Target, a response regulator receiver domain-containing protein from Aureimonas: MIESPHLSGLAVLLVEDDPLIAGDTLEALEERGIAVTLARTFEEGRQAVERQRFQAAVIDIGLDEDRDALPLADTLQAAGVPFLFHTGLGERSALRSRFPRAPVCRKPCRPFHVVEGLRTVLAAAGRRSLAA

Starting antibody Fv, VH and VL: VH: EVQLVESGAEVKKPGSSVKVSCMASGGISDSIAFSWVRQAPGQGLEWMGGIIPFLEYANYAQKFQGRVTITADASTSTVYMELSSLRSEDTAVYYCARSRFVERSGRYSNELDVWGQGTTVTVSS VL: QSALTQPASLSGSPGQSITISCSGSSSDIGAFNGVSWYQQHPGKAPKLIIYDFTKRPSGVSDRLSGSKSGTTASLTISGLQAEDEADYYCSSTDPNYVYVFGGGTKLTVL

Co-folded model of the target and the binder:
Amino acid sequence: MIESPHLSGLAVLLVEDDPLIAGDTLEALEERGIAVTLARTFEEGRQAVERQRFQAAVIDIGLDEDRDALPLADTLQAAGVPFLFHTGLGERSALRSRFPRAPVCRKPCRPFHVVEGLRTVLAAAGRRSLAA
Amino acid sequence: EVQLVESGAEVKKPGSSVKVSCMASGGISDSIAFSWVRQAPGQGLEWMGGIIPFLEYANYAQKFQGRVTITADASTSTVYMELSSLRSEDTAVYYCARSRFVERSGRYSNELDVWGQGTTVTVSS
Amino acid sequence: QSALTQPASLSGSPGQSITISCSGSSSDIGAFNGVSWYQQHPGKAPKLIIYDFTKRPSGVSDRLSGSKSGTTASLTISGLQAEDEADYYCSSTDPNYVYVFGGGTKLTVL
């Protein structure tokens, strides 16, 4: 168990349909004491958000051929839930324009860079809450 | 053996913008993050903001929020800092500096281990 | 304003040891925030001399050492030499990589 006092006990949504990537990412997050809810589809992610509060989310873009996770990201942004993208998209300027505060961990990336991205958005969210 | 090479000195009028570049000789990789730190004449070091290029994420000191933009271009191994609405108080030496990702901790290190030579920006009418 | 407090100036004679303090709150110098020290000679960029409270980068003299006690970090320079005359800054970082610098200490070697 890697000790991560800033992350331990947090609830995080992971939206990822690739079982190997999901497994590696899940392991890295759980090693830090994070309670992970895995959604393999956009609809599972949407349902998870309706049933539970999350402190942060990791979202794969392009999850389904005819759907993606952008509507979920819109919902999370409106609810003030910080998130980052873990994606293989080559062109990301529109993503960056629409979600300027969300880090993008481009696949292939190492699971601990996803953890670093989570740490970054959680710290930024806490700072914004204190300033208000 | 990384070196950070900044662009040359600038003389600017109040109200204009300046864009300083910082080229990293070792490239921009998933192991490197950058900060911009300025120093007004006779004053101390002041952190302005930084970027984690692999996460495509920039963060800024509250004092500069809205006036500073930090970007990175991996294809040219260059980080940029743009400061807008310049005032005489912005006269300073602007340093870029880097930190490295430490795999054992799973995070970028706190220390700034390599610094550019500094870029003098003078704001005068 | 979160501040790391350093004395504005210190002086010492050649051969003496001198200690520069860097004090902050527990949120600035907590268990998870390492303190770094930078040396800056006139007209030069800062140079990292200590990181993570006590660690020395390769090429930095063993006359320079760092320590921590509570919410105070310290830089000790033993066997003072003329080349040690410089400005010294401590720094810490919050978890989101927002850096805070101390106000700096001007060290004069008399």

The site centers on a helical stretch of the target that presents Phe112, His113, Glu116, Gly117, Arg119, Thr120, Ala123, Ala124 and Arg127. Around it lie Pro103, the strand residues Val104 and Cys105, the N-terminal Pro5 and His6, and further arginines at 32, 92, 96, 101 and 110. The Fv approaches with all three VH CDRs and with CDR-L1 and CDR-L3. Numbering is sequential along each chain, antibody residues are marked VH or VL, and unmarked residues belong to the target. All structures and outcomes described here are computed predictions, and none comes from a binding experiment.

Trial 1 puts isoleucine in place of VH Phe101, in CDR-H3, and gives a predicted gain over the starting design. The phenyl ring lies against target Phe112, His113 and Glu116, whereas isoleucine keeps Phe112 and Glu116 and lets go of His113. Nearby, VH Glu103 gains a salt bridge to Arg119, while VH Leu55 loses contact with Glu116. The smaller hydrophobic side chain may let the loop settle with its acid better placed. This design becomes the running best.

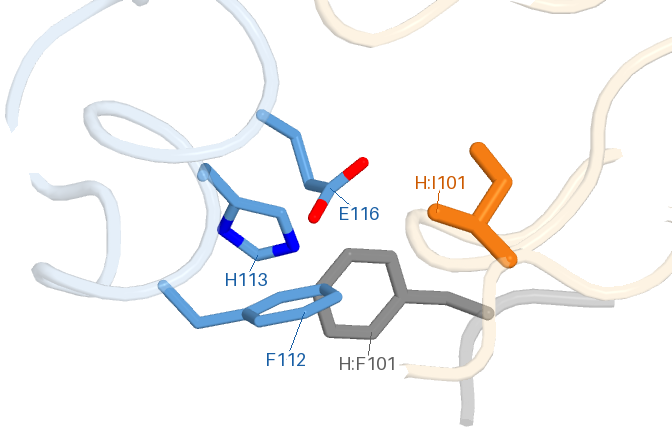
Isoleucine in place of VH Phe101 beside target Phe112, His113 and Glu116, with the old side chain gray, the new one orange and target residues blue. In every panel, a dashed line is a polar contact in that particular model; some don't hold up in repeat predictions, and the text doesn't count them.

Trial 2, with leucine in place of VH Tyr57 in CDR-H2, ranks far worse than the running best. The tyrosine rests on target Pro103 and Thr120, and with leucine the Fv cannot be placed reliably. A broad, flat ring probably covers this surface in a way that a shorter, branched side chain cannot. Tyrosine stays.

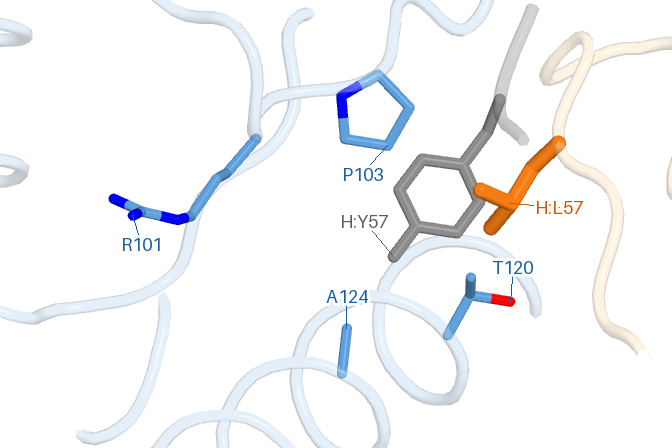
Leucine in place of VH Tyr57, with target Arg101, Pro103, Thr120 and Ala124.

In trial 3, glutamine in place of VH Asp30 in CDR-H1 brings a large predicted loss. In the running best, the aspartate forms a salt bridge with target Arg110, as well as packing and a backbone hydrogen bond with His113. Glutamine preserves the His113 contacts and adds a hydrogen bond there, but cannot supply the charge. Farther off, VH Glu56 gains a salt bridge to Arg106 and leaves Val104. The lost pairing with Arg110 is a plausible cause, and the mutation is dropped.

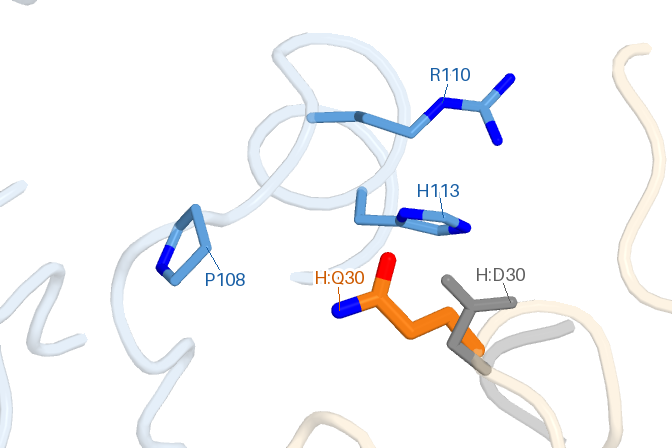
Glutamine in place of VH Asp30, near target Pro108, Arg110 and His113.

Trial 4 introduces tyrosine in place of VL Val98, in CDR-L3, and ranks about level with the running best. Either side chain leans on target Arg127, so the larger ring finds no new partner. A contact gained between VH Glu103 and Phe112 makes no evident difference, and valine is retained.

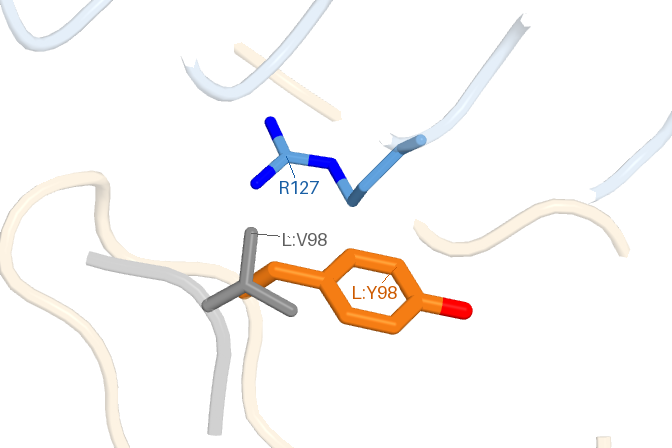
Tyrosine in place of VL Val98, next to target Arg127.

Trial 5 combines tyrosine in place of VH Ser31 with lysine in place of VH Tyr57, and is predicted to bind far worse. The serine only grazes target Arg110 and His113, while the original tyrosine covers Pro103 and Thr120. The variant has no dependable binding orientation. Losing the ring at VH 57 would fit trial 2, but added bulk at VH 31 could also contribute. Neither mutation is kept.

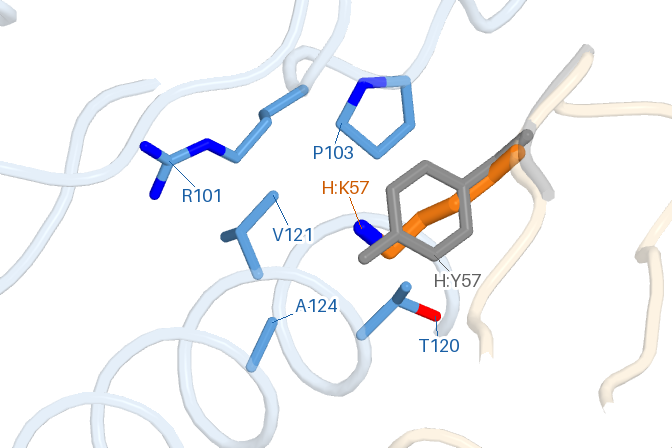
Lysine in place of VH Tyr57, laid onto the earlier design's pose, with target Arg101, Pro103, Thr120 and Ala124.

With leucine in place of VH Phe54 in trial 6, the modelled interface deteriorates sharply. This CDR-H2 phenylalanine spans target His113 and Glu116, but leucine reaches only His113, and VH Asp30 also stops packing against that histidine. New contacts from VH Leu55 to Glu116 and from VL Asn96 to Arg127 do not compensate. The ring seems to help seat both loops around His113, and it remains in the design.

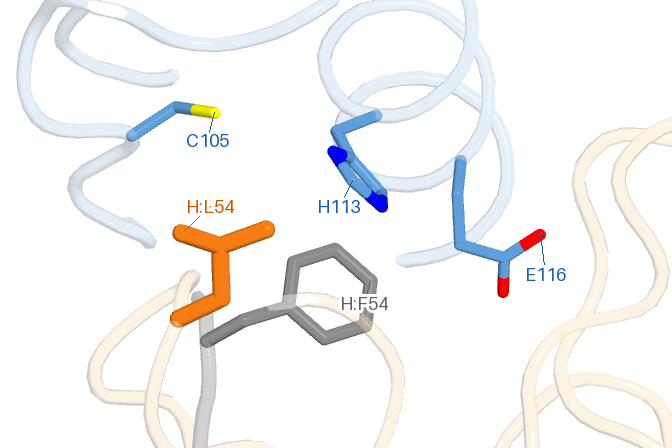
Leucine in place of VH Phe54, with target Cys105, His113 and Glu116.

Trial 7 places arginine in place of VH Leu55 and is predicted to be very harmful. The leucine fits against target Pro103 and Gly117, and its backbone hydrogen-bonds to that of Val104. With arginine, the complex has no well-defined arrangement. A long, charged side chain is probably a poor match for this close, nonpolar fit between strand and helix, so leucine is retained.

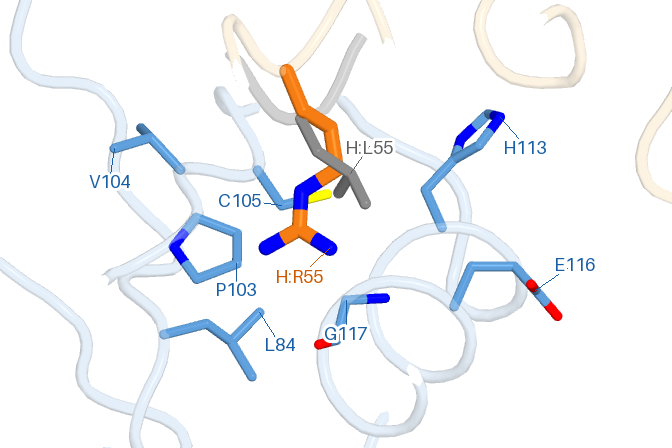
Arginine in place of VH Leu55, laid onto the earlier design's pose, with target Pro103, Val104, Cys105 and Gly117.

Trial 8 pairs asparagine in place of VH Ile52 with tyrosine in place of VL Pro95, and the result is a predicted loss. The isoleucine brushes target Thr120, whereas asparagine has no consistent partner. The proline lightly touches His6, and tyrosine instead lies against Pro5 and Arg119. The Fv shifts, so that VH Gly106 hydrogen-bonds to Ser4 and VH Leu55 meets Cys105, but VH Ile101 leaves Glu116. The new contacts may come at the expense of the central fit, although the two mutations cannot be judged separately. Both are discarded.

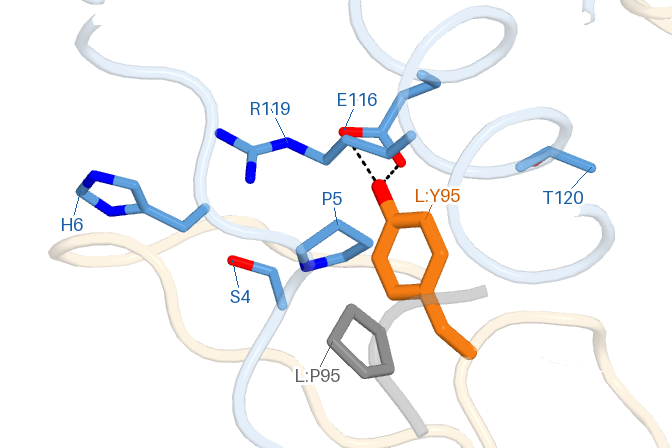
Tyrosine in place of VL Pro95, with target Ser4, Pro5, His6 and Arg119.

Trial 9 restores phenylalanine in place of VH Ile101 and adds isoleucine in place of VH Tyr108, and it ranks worse. VH 101 still touches target Phe112 and Glu116. The tyrosine's hydrogen bond to Glu116 and packing on Arg119 give way to a glancing contact with Glu116. As the Fv moves, VH Glu103 trades its salt bridges to Arg32 and Arg119 for a pairing with Arg110, its partner in the starting design. This is consistent with undoing trial 1, though the change at VH 108 may share the cost. The running best stands.

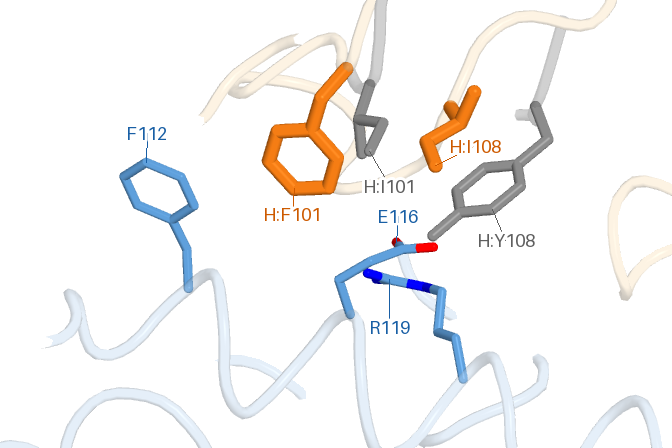
Phenylalanine in place of VH Ile101 and isoleucine in place of VH Tyr108, with target Phe112, Glu116 and Arg119.

Trial 10, with arginine in place of VH Leu55 and aspartate in place of VH Asn59, is predicted to bind much worse. The asparagine makes only a faint contact with target Arg127, which an acid might in principle strengthen. However, the leucine's fit against Pro103, Val104 and Gly117 is again disturbed, and no reliable complex emerges. Arginine alone does as much in trial 7, so the aspartate's own effect is unknown. Neither is carried forward.

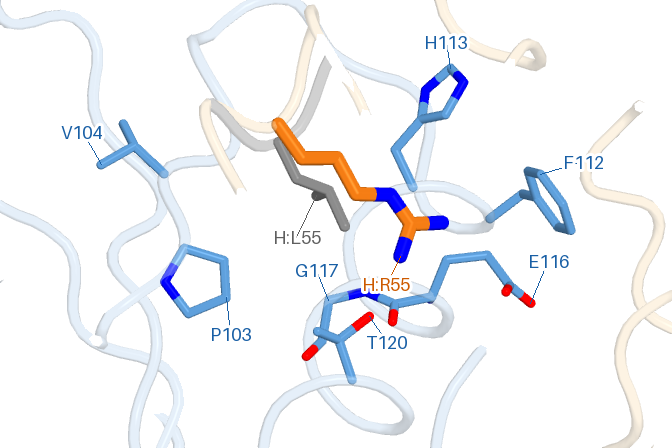
Arginine in place of VH Leu55, laid onto the earlier design's pose, with target Pro103, Val104, Glu116 and Gly117.

In trial 11, arginine in place of VH Tyr57 produces a large predicted loss. The ring's packing on target Pro103 and Thr120 is given up, and the position of the Fv becomes uncertain. Positive charge near Arg101 may be unfavorable, but neutral leucine also fares badly here, making the missing ring the simpler explanation. Tyrosine again stays.

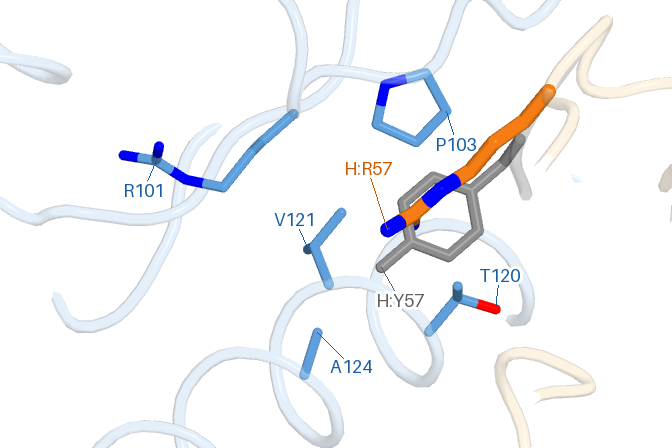
Arginine in place of VH Tyr57, with target Arg101, Pro103, Thr120 and Ala124.

Trial 12 sets glycine in place of VL Asn96, in CDR-L3, and the modelled interface improves. Asparagine presses against target Thr120 and Ala123, while glycine only skims them. No added contact explains the gain. Removing the side chain may relieve crowding against the helix or allow the loop an easier turn. The mutation joins VH Ile101 in the running best.

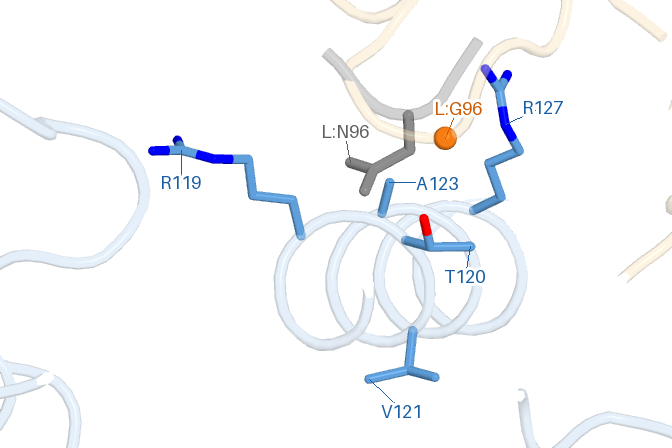
Glycine in place of VL Asn96, facing target Arg119, Thr120, Ala123 and Arg127.

In trial 13, asparagine in place of VH Glu103 in CDR-H3 is predicted to be harmful. Glutamate forms salt bridges with target Arg32 and Arg119 and rests on Phe112. The shorter, neutral asparagine hardly reaches Arg119, and VH Ile101 also loses Phe112. Charge and reach probably both help hold the loop here, and glutamate is kept.

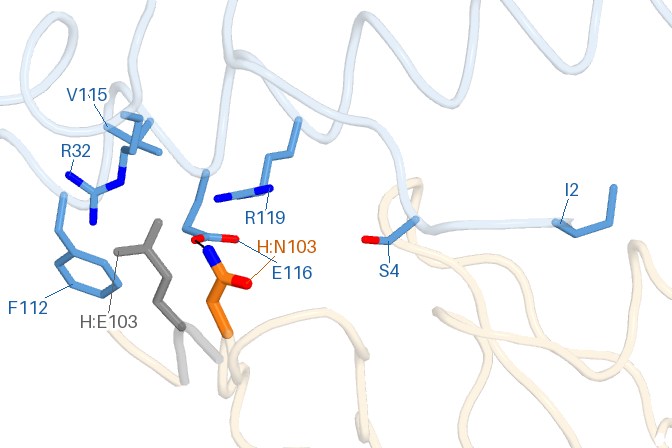
Asparagine in place of VH Glu103, with target Arg32, Phe112 and Arg119.

Trial 14 uses glycine in place of VH Tyr108 and is predicted to be harmless, with no gain. In the current design the tyrosine hydrogen-bonds to target Arg119 and lies along it. Glycine makes no lasting contact, and VL Pro95 also loses touch with Arg119. These contacts apparently contribute little overall, which suggests that the loss in trial 9 owes more to VH 101, although the background and substitution differ. The running best keeps its tyrosine.

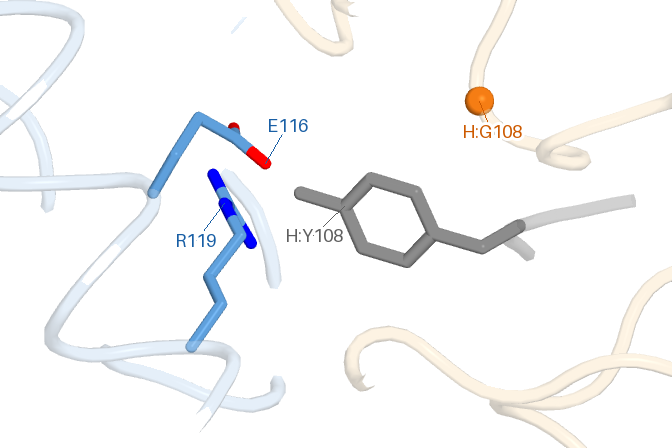
Glycine in place of VH Tyr108, near target Glu116 and Arg119.

Trial 15 brings together isoleucine in place of VH Arg107 and serine in place of VL Thr93, and ranks better. Neither CDR3 position holds a steady target contact before or after, and VH Phe54 loses its contact with Glu116, so the contacts do not explain the result. VH Arg107 sits near target Arg119 in the starting design, and removing it may ease repulsion from a basic surface, but neither mutation is tested alone. Both enter the running best.

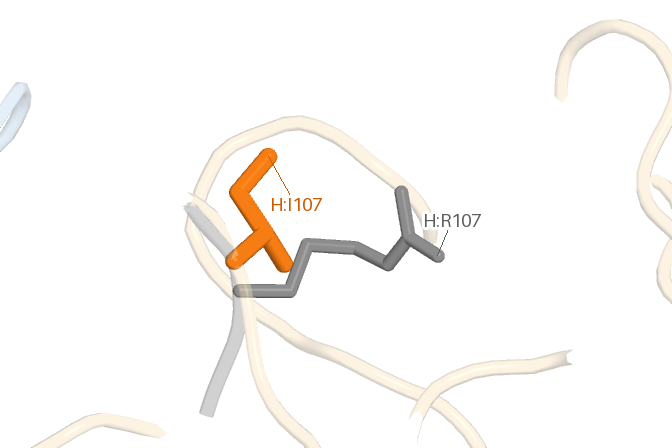
Isoleucine in place of VH Arg107, with no target residue close enough to be drawn.

Trial 16, with leucine in place of VH Ile101 and isoleucine in place of VL Gly96, ranks far worse. Leucine fails to maintain the packing on target Phe112 and Glu116. At VL 96, the light touch of glycine becomes fuller contact with Thr120, Ala123 and Ala124. The Fv shifts, VL Pro95 leaves His6 and VH Glu56 meets Arg106. Renewed crowding at VL 96 would agree with trial 12, but the altered branching at VH 101 could matter as much. Both mutations are rejected.

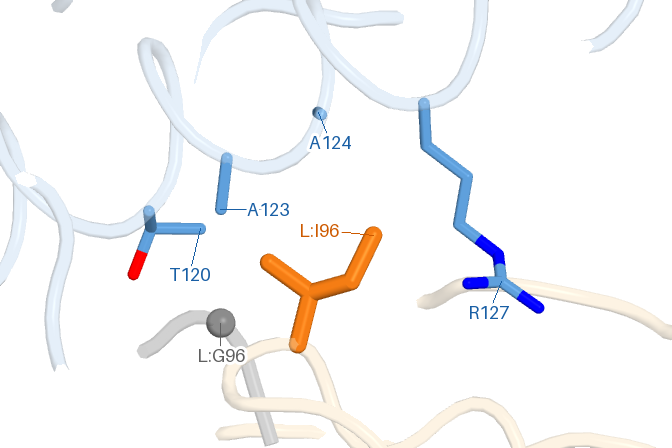
Isoleucine in place of VL Gly96, with target Thr120, Ala123, Ala124 and Arg127.

The best design overall is the one from trial 15, carrying VH Ile101, VH Ile107, VL Ser93 and VL Gly96. It ranks far better than the starting design, and its interface is predicted with confidence.

Final Fv: VH: EVQLVESGAEVKKPGSSVKVSCMASGGISDSIAFSWVRQAPGQGLEWMGGIIPFLEYANYAQKFQGRVTITADASTSTVYMELSSLRSEDTAVYYCARSRIVERSGIYSNELDVWGQGTTVTVSS VL: QSALTQPASLSGSPGQSITISCSGSSSDIGAFNGVSWYQQHPGKAPKLIIYDFTKRPSGVSDRLSGSKSGTTASLTISGLQAEDEADYYCSSSDPGYVYVFGGGTKLTVL

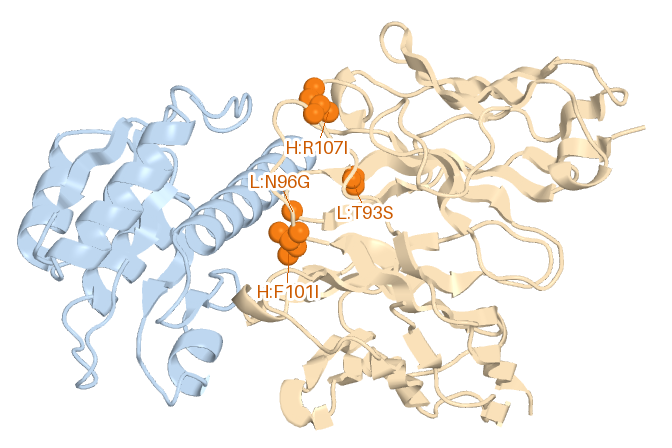
The whole final complex, with the target pale blue, the Fv pale orange and the side chains that differ from the start shown as orange spheres.

The predictions favor a binder built around a hydrophobic CDR-H2, with an aromatic ring at VH 54 on target His113, leucine at VH 55 against Pro103 and Gly117 with its backbone bonded to Val104, and tyrosine at VH 57 over Pro103 and Thr120. Isoleucine is preferred to phenylalanine at VH 101, beside Phe112 and Glu116, and glycine to asparagine at VL 96, where the loop passes Thr120 and Ala123.

Around this core, the predictions favor acids facing the target's arginines. Neutral replacements are costly both for VH Asp30, near Arg110 and His113, and for VH Glu103, which pairs with Arg32 and Arg119. VH Glu56 with Arg92 and Arg96, and VL Asp94 with Arg127, follow the same pattern but are untested. VH 108 and VL 98 each tolerate a very different side chain. The changes to avoid are positive charge at VH 55 or 57, loss of the rings at VH 54 or 57, neutralizing VH 30 or 103 and, less certainly, bulk at VL 95 or 96.